Side-chain swaps in an antibody against PTS transporter subunit EIIB

A lone tryptophan, the last residue of the target sequence, lay at a site built from helices, strands and loops. The target was PTS transporter subunit EIIB from Klebsiella pneumoniae, and the binder was an antibody Fv. All structures and binding outcomes described here were computed rather than measured.

Target: MNYNEIAEKIIHEVGGAKNIDNVYNCMTRLRFELKNESLANDEKIKSISGVTGIVRQGGAVSINHW

Starting design: VH: EVQLVESGGGLVQPGGSLRLSCAASGFTLSSYRMHWVRQAPGKGLEWVASINTDEGSTYYADSVKGRFTISADTSKNTAYLQMNSLRAEDTAVYYCARDRNGGTFLGLTTLAYWGQGTLVTVSS VL: DIQMTQSPSSLSASVGDRVTITCRASQSELVNVAWYQQKPGKAPKLLIYSDDRLQSGVPSRFSGSRSGTDFTLTISSLQPEDFATYYCQQSHFLSPLVTFGQGTKVEIK

Predicted structure:
Amino acid sequence: MNYNEIAEKIIHEVGGAKNIDNVYNCMTRLRFELKNESLANDEKIKSISGVTGIVRQGGAVSINHW
Amino acid sequence: EVQLVESGGGLVQPGGSLRLSCAASGFTLSSYRMHWVRQAPGKGLEWVASINTDEGSTYYADSVKGRFTISADTSKNTAYLQMNSLRAEDTAVYYCARDRNGGTFLGLTTLAYWGQGTLVTVSS
Amino acid sequence: DIQMTQSPSSLSASVGDRVTITCRASQSELVNVAWYQQKPGKAPKLLIYSDDRLQSGVPSRFSGSRSGTDFTLTISSLQPEDFATYYCQQSHFLSPLVTFGQGTKVEIK
């Protein structure tokens, strides 16, 4: 599974582009500022190959990958 | 206060070269993606090139690939557009622009800060 | 790859009218849209980002929305200073490419 396929799955599971206000990459972390954080499903996100964790902090949902 | 000031525009013959500069102030260039957008007289906006100044990745519109090179000098807080093999259809006002937020993510481009533009005229 | 169609190319309206401008993208799940205003001789100004978020300092009469692959800019009550050209701009989350719509010139009757 290439990087684009993983990123596409992550974007889908955080609610798609319609739910994303901002996203940026910090080291091994994608930090999402979402319109509605409840649309991000932790269990589905954790099940994506290449995802090592999920953290909710500071009004953002951060998804670790590597 | 974020400011972007373009310079280097002018009149050039077809086949010539110009280098545009975009001097940035009020932020650190290395934290943001930078862009060039052009507008031919009486026409719409056309994206030209982008650079991720952190990692140095560059991206170009098909209309300028192989002829234009975007770059940045973080020590001078300045982005550049080297334009070679210029054609009449490259005549435009060239704006530099910065993304609204920092980061290196490829696909979310929202151009919140713009310079005033510099005119490039390609004519014989 | 990224395709965007903006309509109308121009319109005439009176002060106080509700004005609607539409952009259609090739897909919706991986796409956000931003809207810009440009007055003659000036750089574009960001109005709306992430489909429907109002940029700081922009009057609340401007709003954005999406429905499927259709993205809309609305001016709820047109003001004299809103005479300008408006551009949509598509971003695709997996592509570095940036695409602008063709523009909509708003003329005041």

Binder residues are marked HC (heavy chain) or LC (light chain), and unmarked residues belong to the target. Numbering runs sequentially along each chain. Each round began from the best design so far, called the reference.

Round 1. When LC S to K at position 28, E to G at 29 and L to D at 30 were introduced, predicted binding declined. LC E29 had hydrogen-bonded to H12 and the A17 backbone, whereas glycine held no lasting contact, nor did the new lysine. LC D30 left E8 and I11 for A17, plausibly because a carboxylate suited neither an acidic nor a hydrophobic neighbour. The starting design remained the reference.

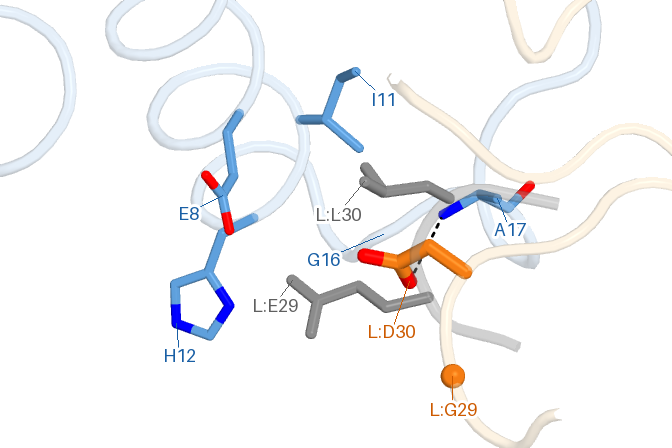
LC L to D at 30 and E to G at 29 are shown with old side chains gray, new ones orange, and target E8, I11, H12 and A17 blue. The close-ups each come from a single predicted structure, whose polar contacts are dashed; the description keeps to bonds found in a majority of the models.

Round 2. The variant with HC L to N at position 108, LC D to E at 52 and LC R to Y at 53 was predicted to underperform the reference by far. It could not be placed reliably on the target. Previously, HC L108 had rested against N22, while LC D52 and LC R53 formed salt bridges with K35 and D21, respectively. Disturbing that charged patch may have contributed.

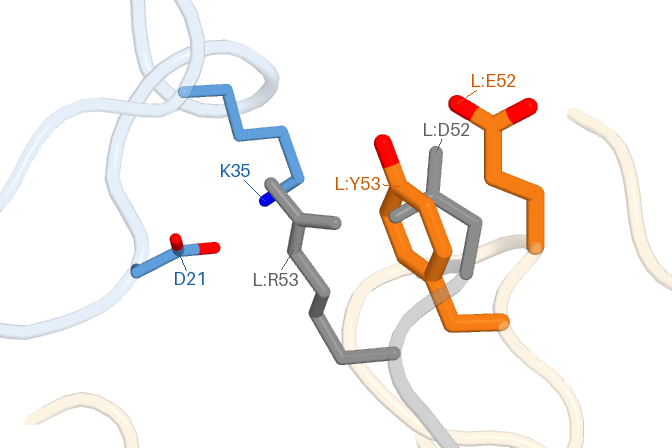
LC R to Y at 53 and D to E at 52 appear with target D21 and K35.

Round 3. With HC T to S at position 104, plus LC L to Y at 30, R to N at 53 and L to V at 94, predicted affinity increased. LC N53 hydrogen-bonded to D21, giving up a salt bridge but removing a positive charge near K35. LC Y30 kept the packing on E8 and I11, LC V94 reached A7 as well as E8, and HC S104 still grazed N25. Elsewhere, HC L106 gained I11 and HC N101 bonded to the V23 backbone. Less repulsion and fuller helix coverage may both have helped, though no swap was isolated. This became the reference.

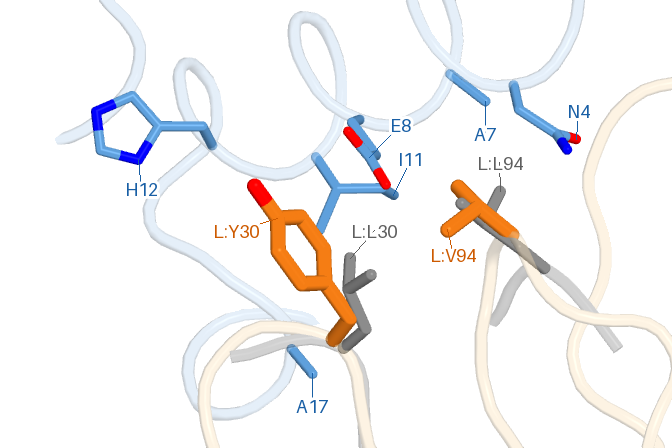
LC L to Y at 30 and L to V at 94 appear with target A7, E8 and I11.

Round 4. Within the binder, HC G to L at position 103 and L to I at 106, with LC N to E at 32 and S to N at 50, sharply decreased predicted affinity. No dependable pose emerged. In the reference, HC L106 sat among A7, I11, F32 and target L30, and LC S50 bonded to the D21 backbone. Either fit may have been spoiled.

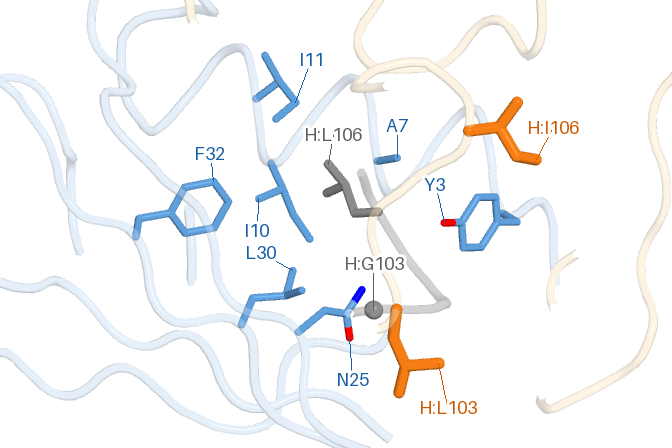
HC L to I at 106 and G to L at 103 are overlaid on the reference pose near target I11, N25 and F32.

Round 5. The variant carrying HC N to F at position 101, with LC Y to F at 49, D to G at 52 and V to S at 94, was predicted to bind far worse. Its placement was uncertain. Phenylalanine could not reproduce the side-chain hydrogen bonding of HC N101, which had engaged N22 and the V23 backbone, and glycine offered K35 no charge. Both were plausible costs.

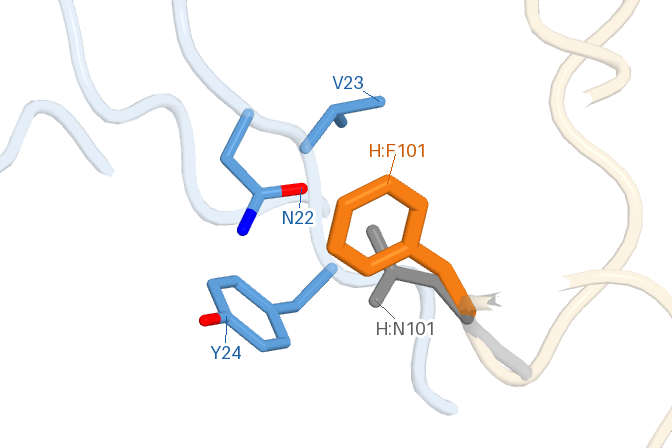
HC N to F at 101 is overlaid on the reference pose near target N22, V23 and Y24.

Round 6. HC G to L at position 103, F to V at 105 and L to F at 106, with LC N to D at 53, marked a predicted regression. HC F105 had lain against target Y3, I10, L30, H65 and W66, but valine only brushed N25 and target L30, probably being too short to span that surface. HC F106 retained the leucine's partners and added V23. LC D53 paired with K35 but put negative charge beside D21, its former hydrogen-bond partner.

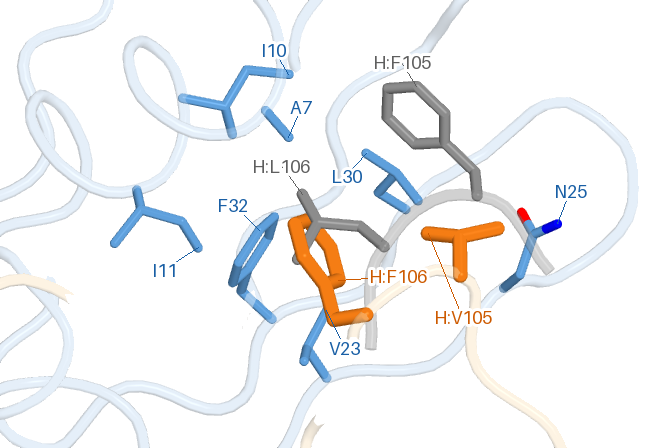
HC L to F at 106 and F to V at 105 appear with target I11, V23, L30 and F32.

Round 7. When HC S to G at position 104 and LC D to T at 52 were introduced, predicted binding declined steeply, leaving no trustworthy pose. The serine had only grazed N25, whereas the aspartate had formed the salt bridge to K35. Losing that charge seemed the likelier cause, despite its closeness to the acidic D21.

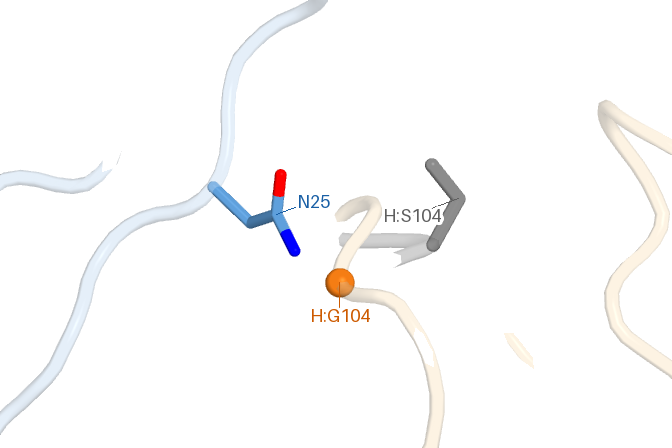
HC S to G at 104 is overlaid on the reference pose near target N25.

Round 8. The variant with HC G to E at position 103 and F to Q at 105, plus LC Y to S at 30 and N to Q at 53, fell far short of the reference in predicted binding. Its contacts could not be assigned. Polar side chains had replaced the rings facing W66 and I11, suggesting lost hydrophobic packing in both chains.

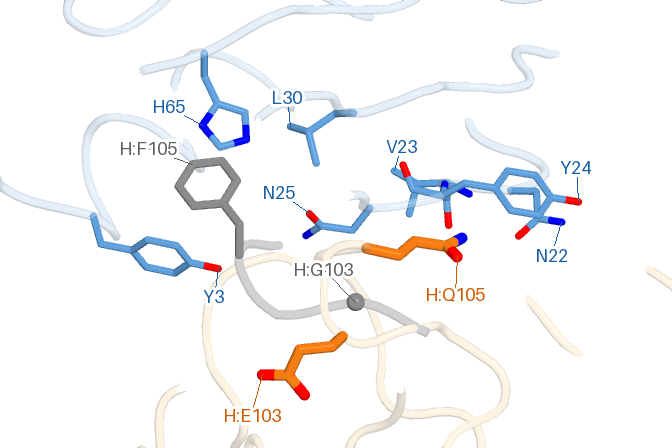
HC F to Q at 105 and G to E at 103 are overlaid on the reference pose near target Y3, N25 and H65.

Round 9. With HC L to I at position 106 and LC N to D at 32, expected affinity dropped greatly, and the complex was unresolved. Isoleucine branches closer to the backbone than leucine and may have fitted poorly against I11 and F32. Alternatively, a charge may have been unwelcome where LC N32 had rested on A17.

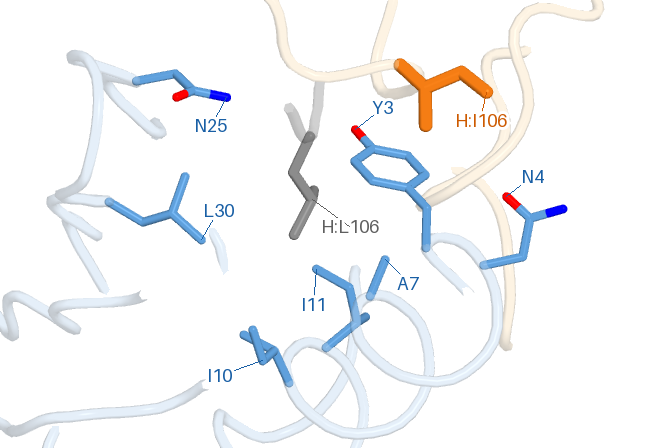
HC L to I at 106 is overlaid on the reference pose near target A7, I11 and L30.

Round 10. Within the binder, HC F to H at position 105 and L to I at 106, with LC N to Y at 32 and F to T at 93, greatly decreased computed affinity. No reliable pose was found. LC F93 had covered I11, A17 and I20, a nonpolar patch that threonine probably could not fill, although the altered HC packing residues were equally suspect.

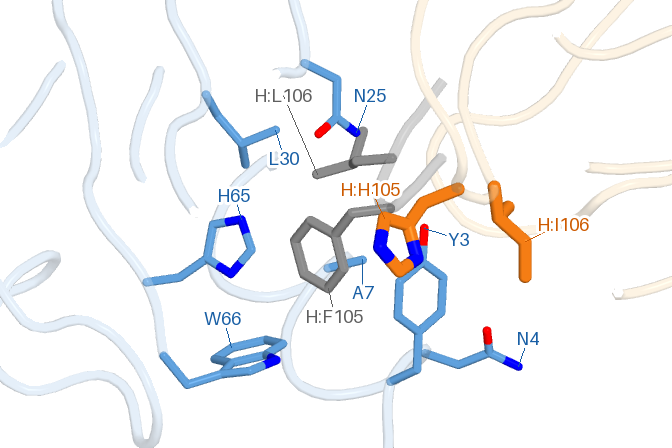
HC F to H at 105 and L to I at 106 are overlaid on the reference pose near target A7, H65 and W66.

Round 11. The variant carrying HC F to M at position 105, with LC E to L at 29, N to D at 32 and Y to H at 49, was expected to bind far worse. Its orientation was unsettled. Leucine lacked the group with which LC E29 had bonded to H12, and methionine lacked a flat ring, but neither loss could be singled out.

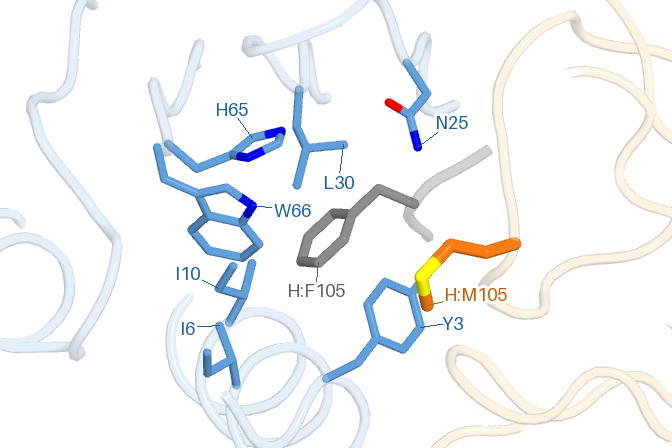
HC F to M at 105 is overlaid on the reference pose near target Y3, H65 and W66.

Round 12. HC G to D at position 103 and LC Y to Q at 49 marked a large predicted regression, without a credible pose. The original residues had only skimmed N25 and D21, respectively, so contacts did not explain the result. Glycine may have allowed a loop shape that other residues resisted.

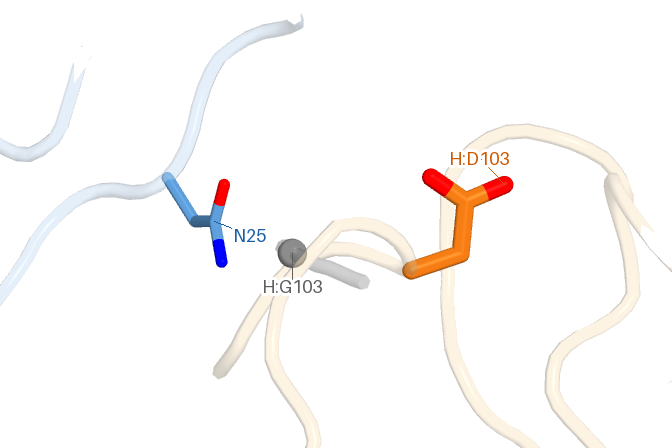
HC G to D at 103 is overlaid on the reference pose near target N25.

Round 13. When HC T to V at position 110, LC S to T at 28 and LC S to H at 95 were introduced, predicted binding improved. LC T28 brushed A17 as serine had, and the other positions made no lasting contact before or after. However, the HC F105 backbone bonded to N25, HC L106 reached I10 and LC V94 reached N4, suggesting an indirect adjustment of the loops. This design replaced that of round 3 as the reference.

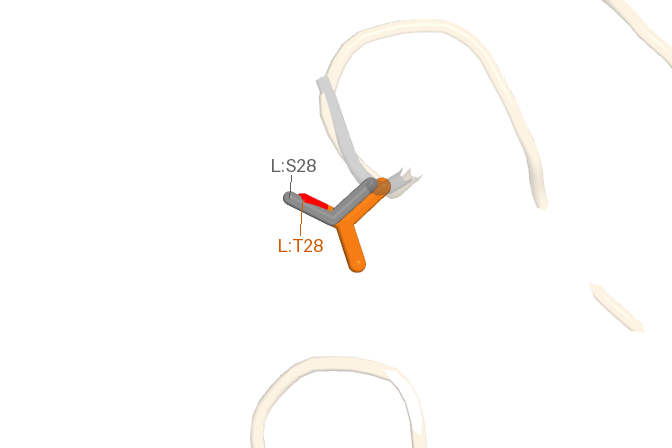
LC S to T at 28 appears with no target residue close enough to draw.

Round 14. The variant with HC R to Y at position 100, G to D at 102, G to L at 103 and F to I at 105 was predicted to underperform the reference badly. It had no well-defined placement. Replacing the glycines beside N25 may have restricted the loop, while isoleucine removed the ring that had met A7, H65 and target L30.

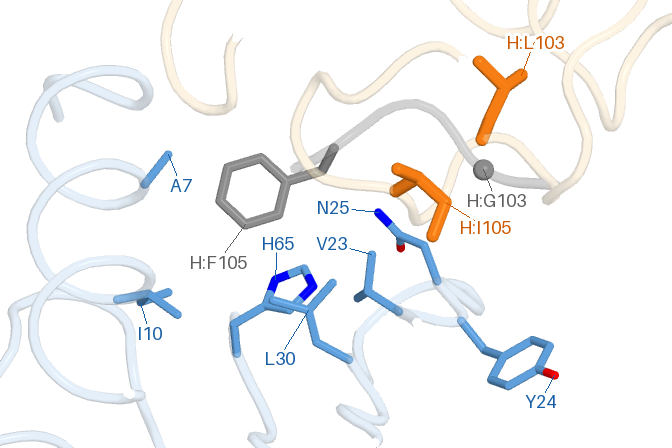
HC F to I at 105 and G to L at 103 are overlaid on the reference pose near target A7, N25 and H65.

Round 15. With LC Y to P at position 30 and V to L at 94, predicted affinity decreased sharply. LC P30 kept only I11 and LC L94 only A7, so both lost E8. The binder shifted, and HC F105 left A7 and target L30. New backbone hydrogen bonds from HC L106 to N25 and HC L108 to V23 apparently could not offset the weaker hold on the helix.

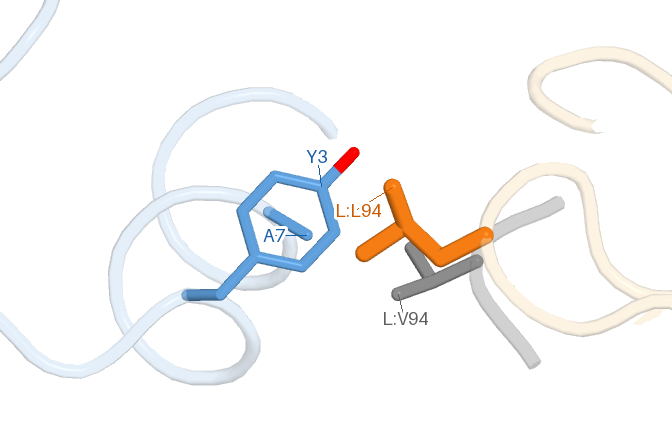
LC V to L at 94 appears with target Y3 and A7, the old binder overlaid on the new pose.

Round 16. Within the binder, HC F to P at position 105, HC G to D at 107 and LC T to A at 28 greatly decreased modelled affinity. The pose was indeterminate. Proline removed both an aromatic ring and a backbone NH, while aspartate brought charge to a position beside the nonpolar V23. Either could have disrupted the loop.

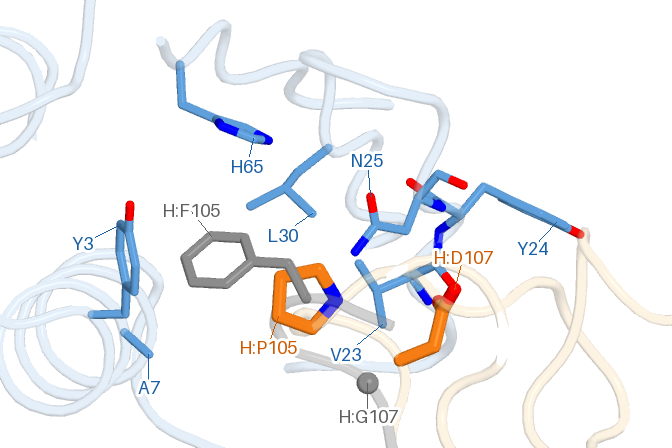
HC F to P at 105 and G to D at 107 are overlaid on the reference pose near target V23, N25 and L30.

Round 17. The variant carrying HC F to W at position 105 and LC F to Y at 93 was predicted to bind about as well as the reference. HC W105 added Y3, I6 and W66 but lost the backbone bond to N25. LC Y93 kept I11, A17 and I20 but lost V23. Larger aromatics thus seemed tolerated together without net benefit, and the swaps were not kept.

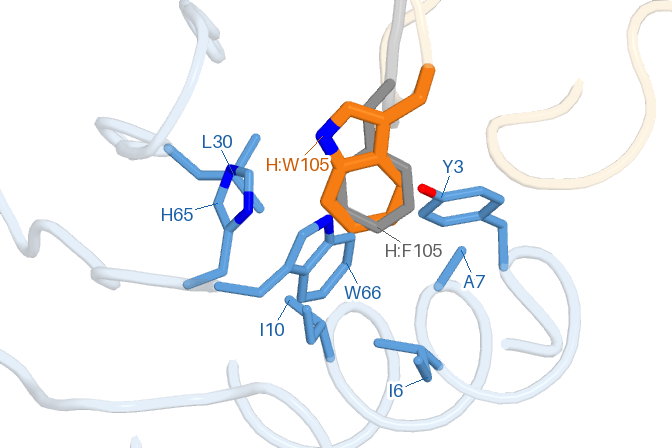
HC F to W at 105 appears with target Y3, I6, H65 and W66.

Round 18. HC S to G at position 104 and L to A at 108 marked a predicted improvement, and both were kept. HC G104 still grazed N25, and neither residue at HC 108 held a lasting contact. HC R100 gained a hydrogen bond to N22, while those from HC F105 to N25 and LC N32 to A17 disappeared. Smaller residues may have let the loop settle differently. The same glycine swap had appeared in round 7, which further implicated the loss of LC D52 there.

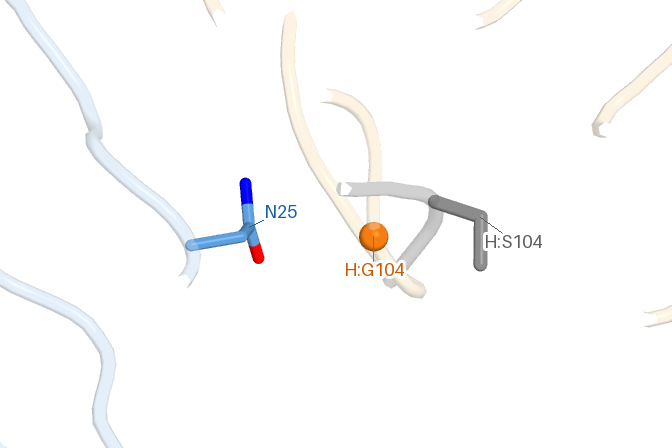
HC S to G at 104 appears with target N25.

The best design combined the swaps of rounds 3, 13 and 18 and was predicted to bind far better than the start, with a confidently modelled interface.

Final design: VH: EVQLVESGGGLVQPGGSLRLSCAASGFTLSSYRMHWVRQAPGKGLEWVASINTDEGSTYYADSVKGRFTISADTSKNTAYLQMNSLRAEDTAVYYCARDRNGGGFLGATVLAYWGQGTLVTVSS VL: DIQMTQSPSSLSASVGDRVTITCRASQTEYVNVAWYQQKPGKAPKLLIYSDDNLQSGVPSRFSGSRSGTDFTLTISSLQPEDFATYYCQQSHFVHPLVTFGQGTKVEIK

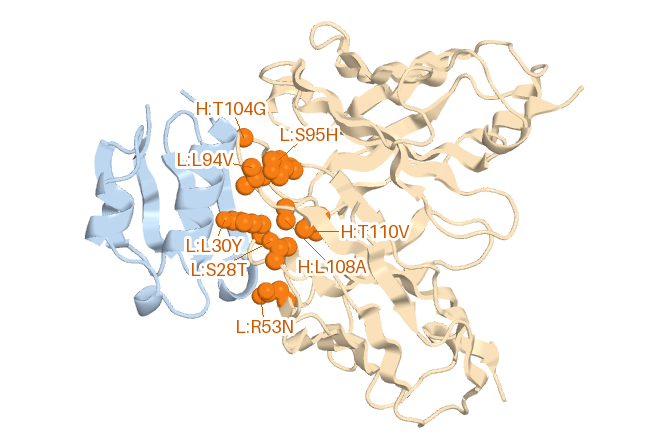
The whole final complex is shown with the target pale blue, the binder pale orange and side chains that differ from the start as orange spheres.

For this target, the predictions favored hydrophobic packing flanked by polar contacts. An aromatic at HC 105 covered target A7, L30, H65 and W66, and leucine at HC 106 lay against I10, I11, V23 and F32. Rings at LC 30 and LC 93 met I11, while valine at LC 94 and histidine at LC 95 ended up against N4 and E8. The favored polar partners were HC R100 and HC N101 for N22, LC E29 for H12, neutral LC S50 and LC N53 for D21, and acidic LC D52 for K35. Small residues at HC 103, 104 and 108 appeared to suit the loop.

The predictions disfavored variants with a nonaromatic residue or histidine at HC 105, isoleucine at HC 106, an acid at LC 32, a small residue or proline at LC 30, or any replacement tried for HC G103 or LC D52. Because those swaps always came with others, each remained an inferred risk.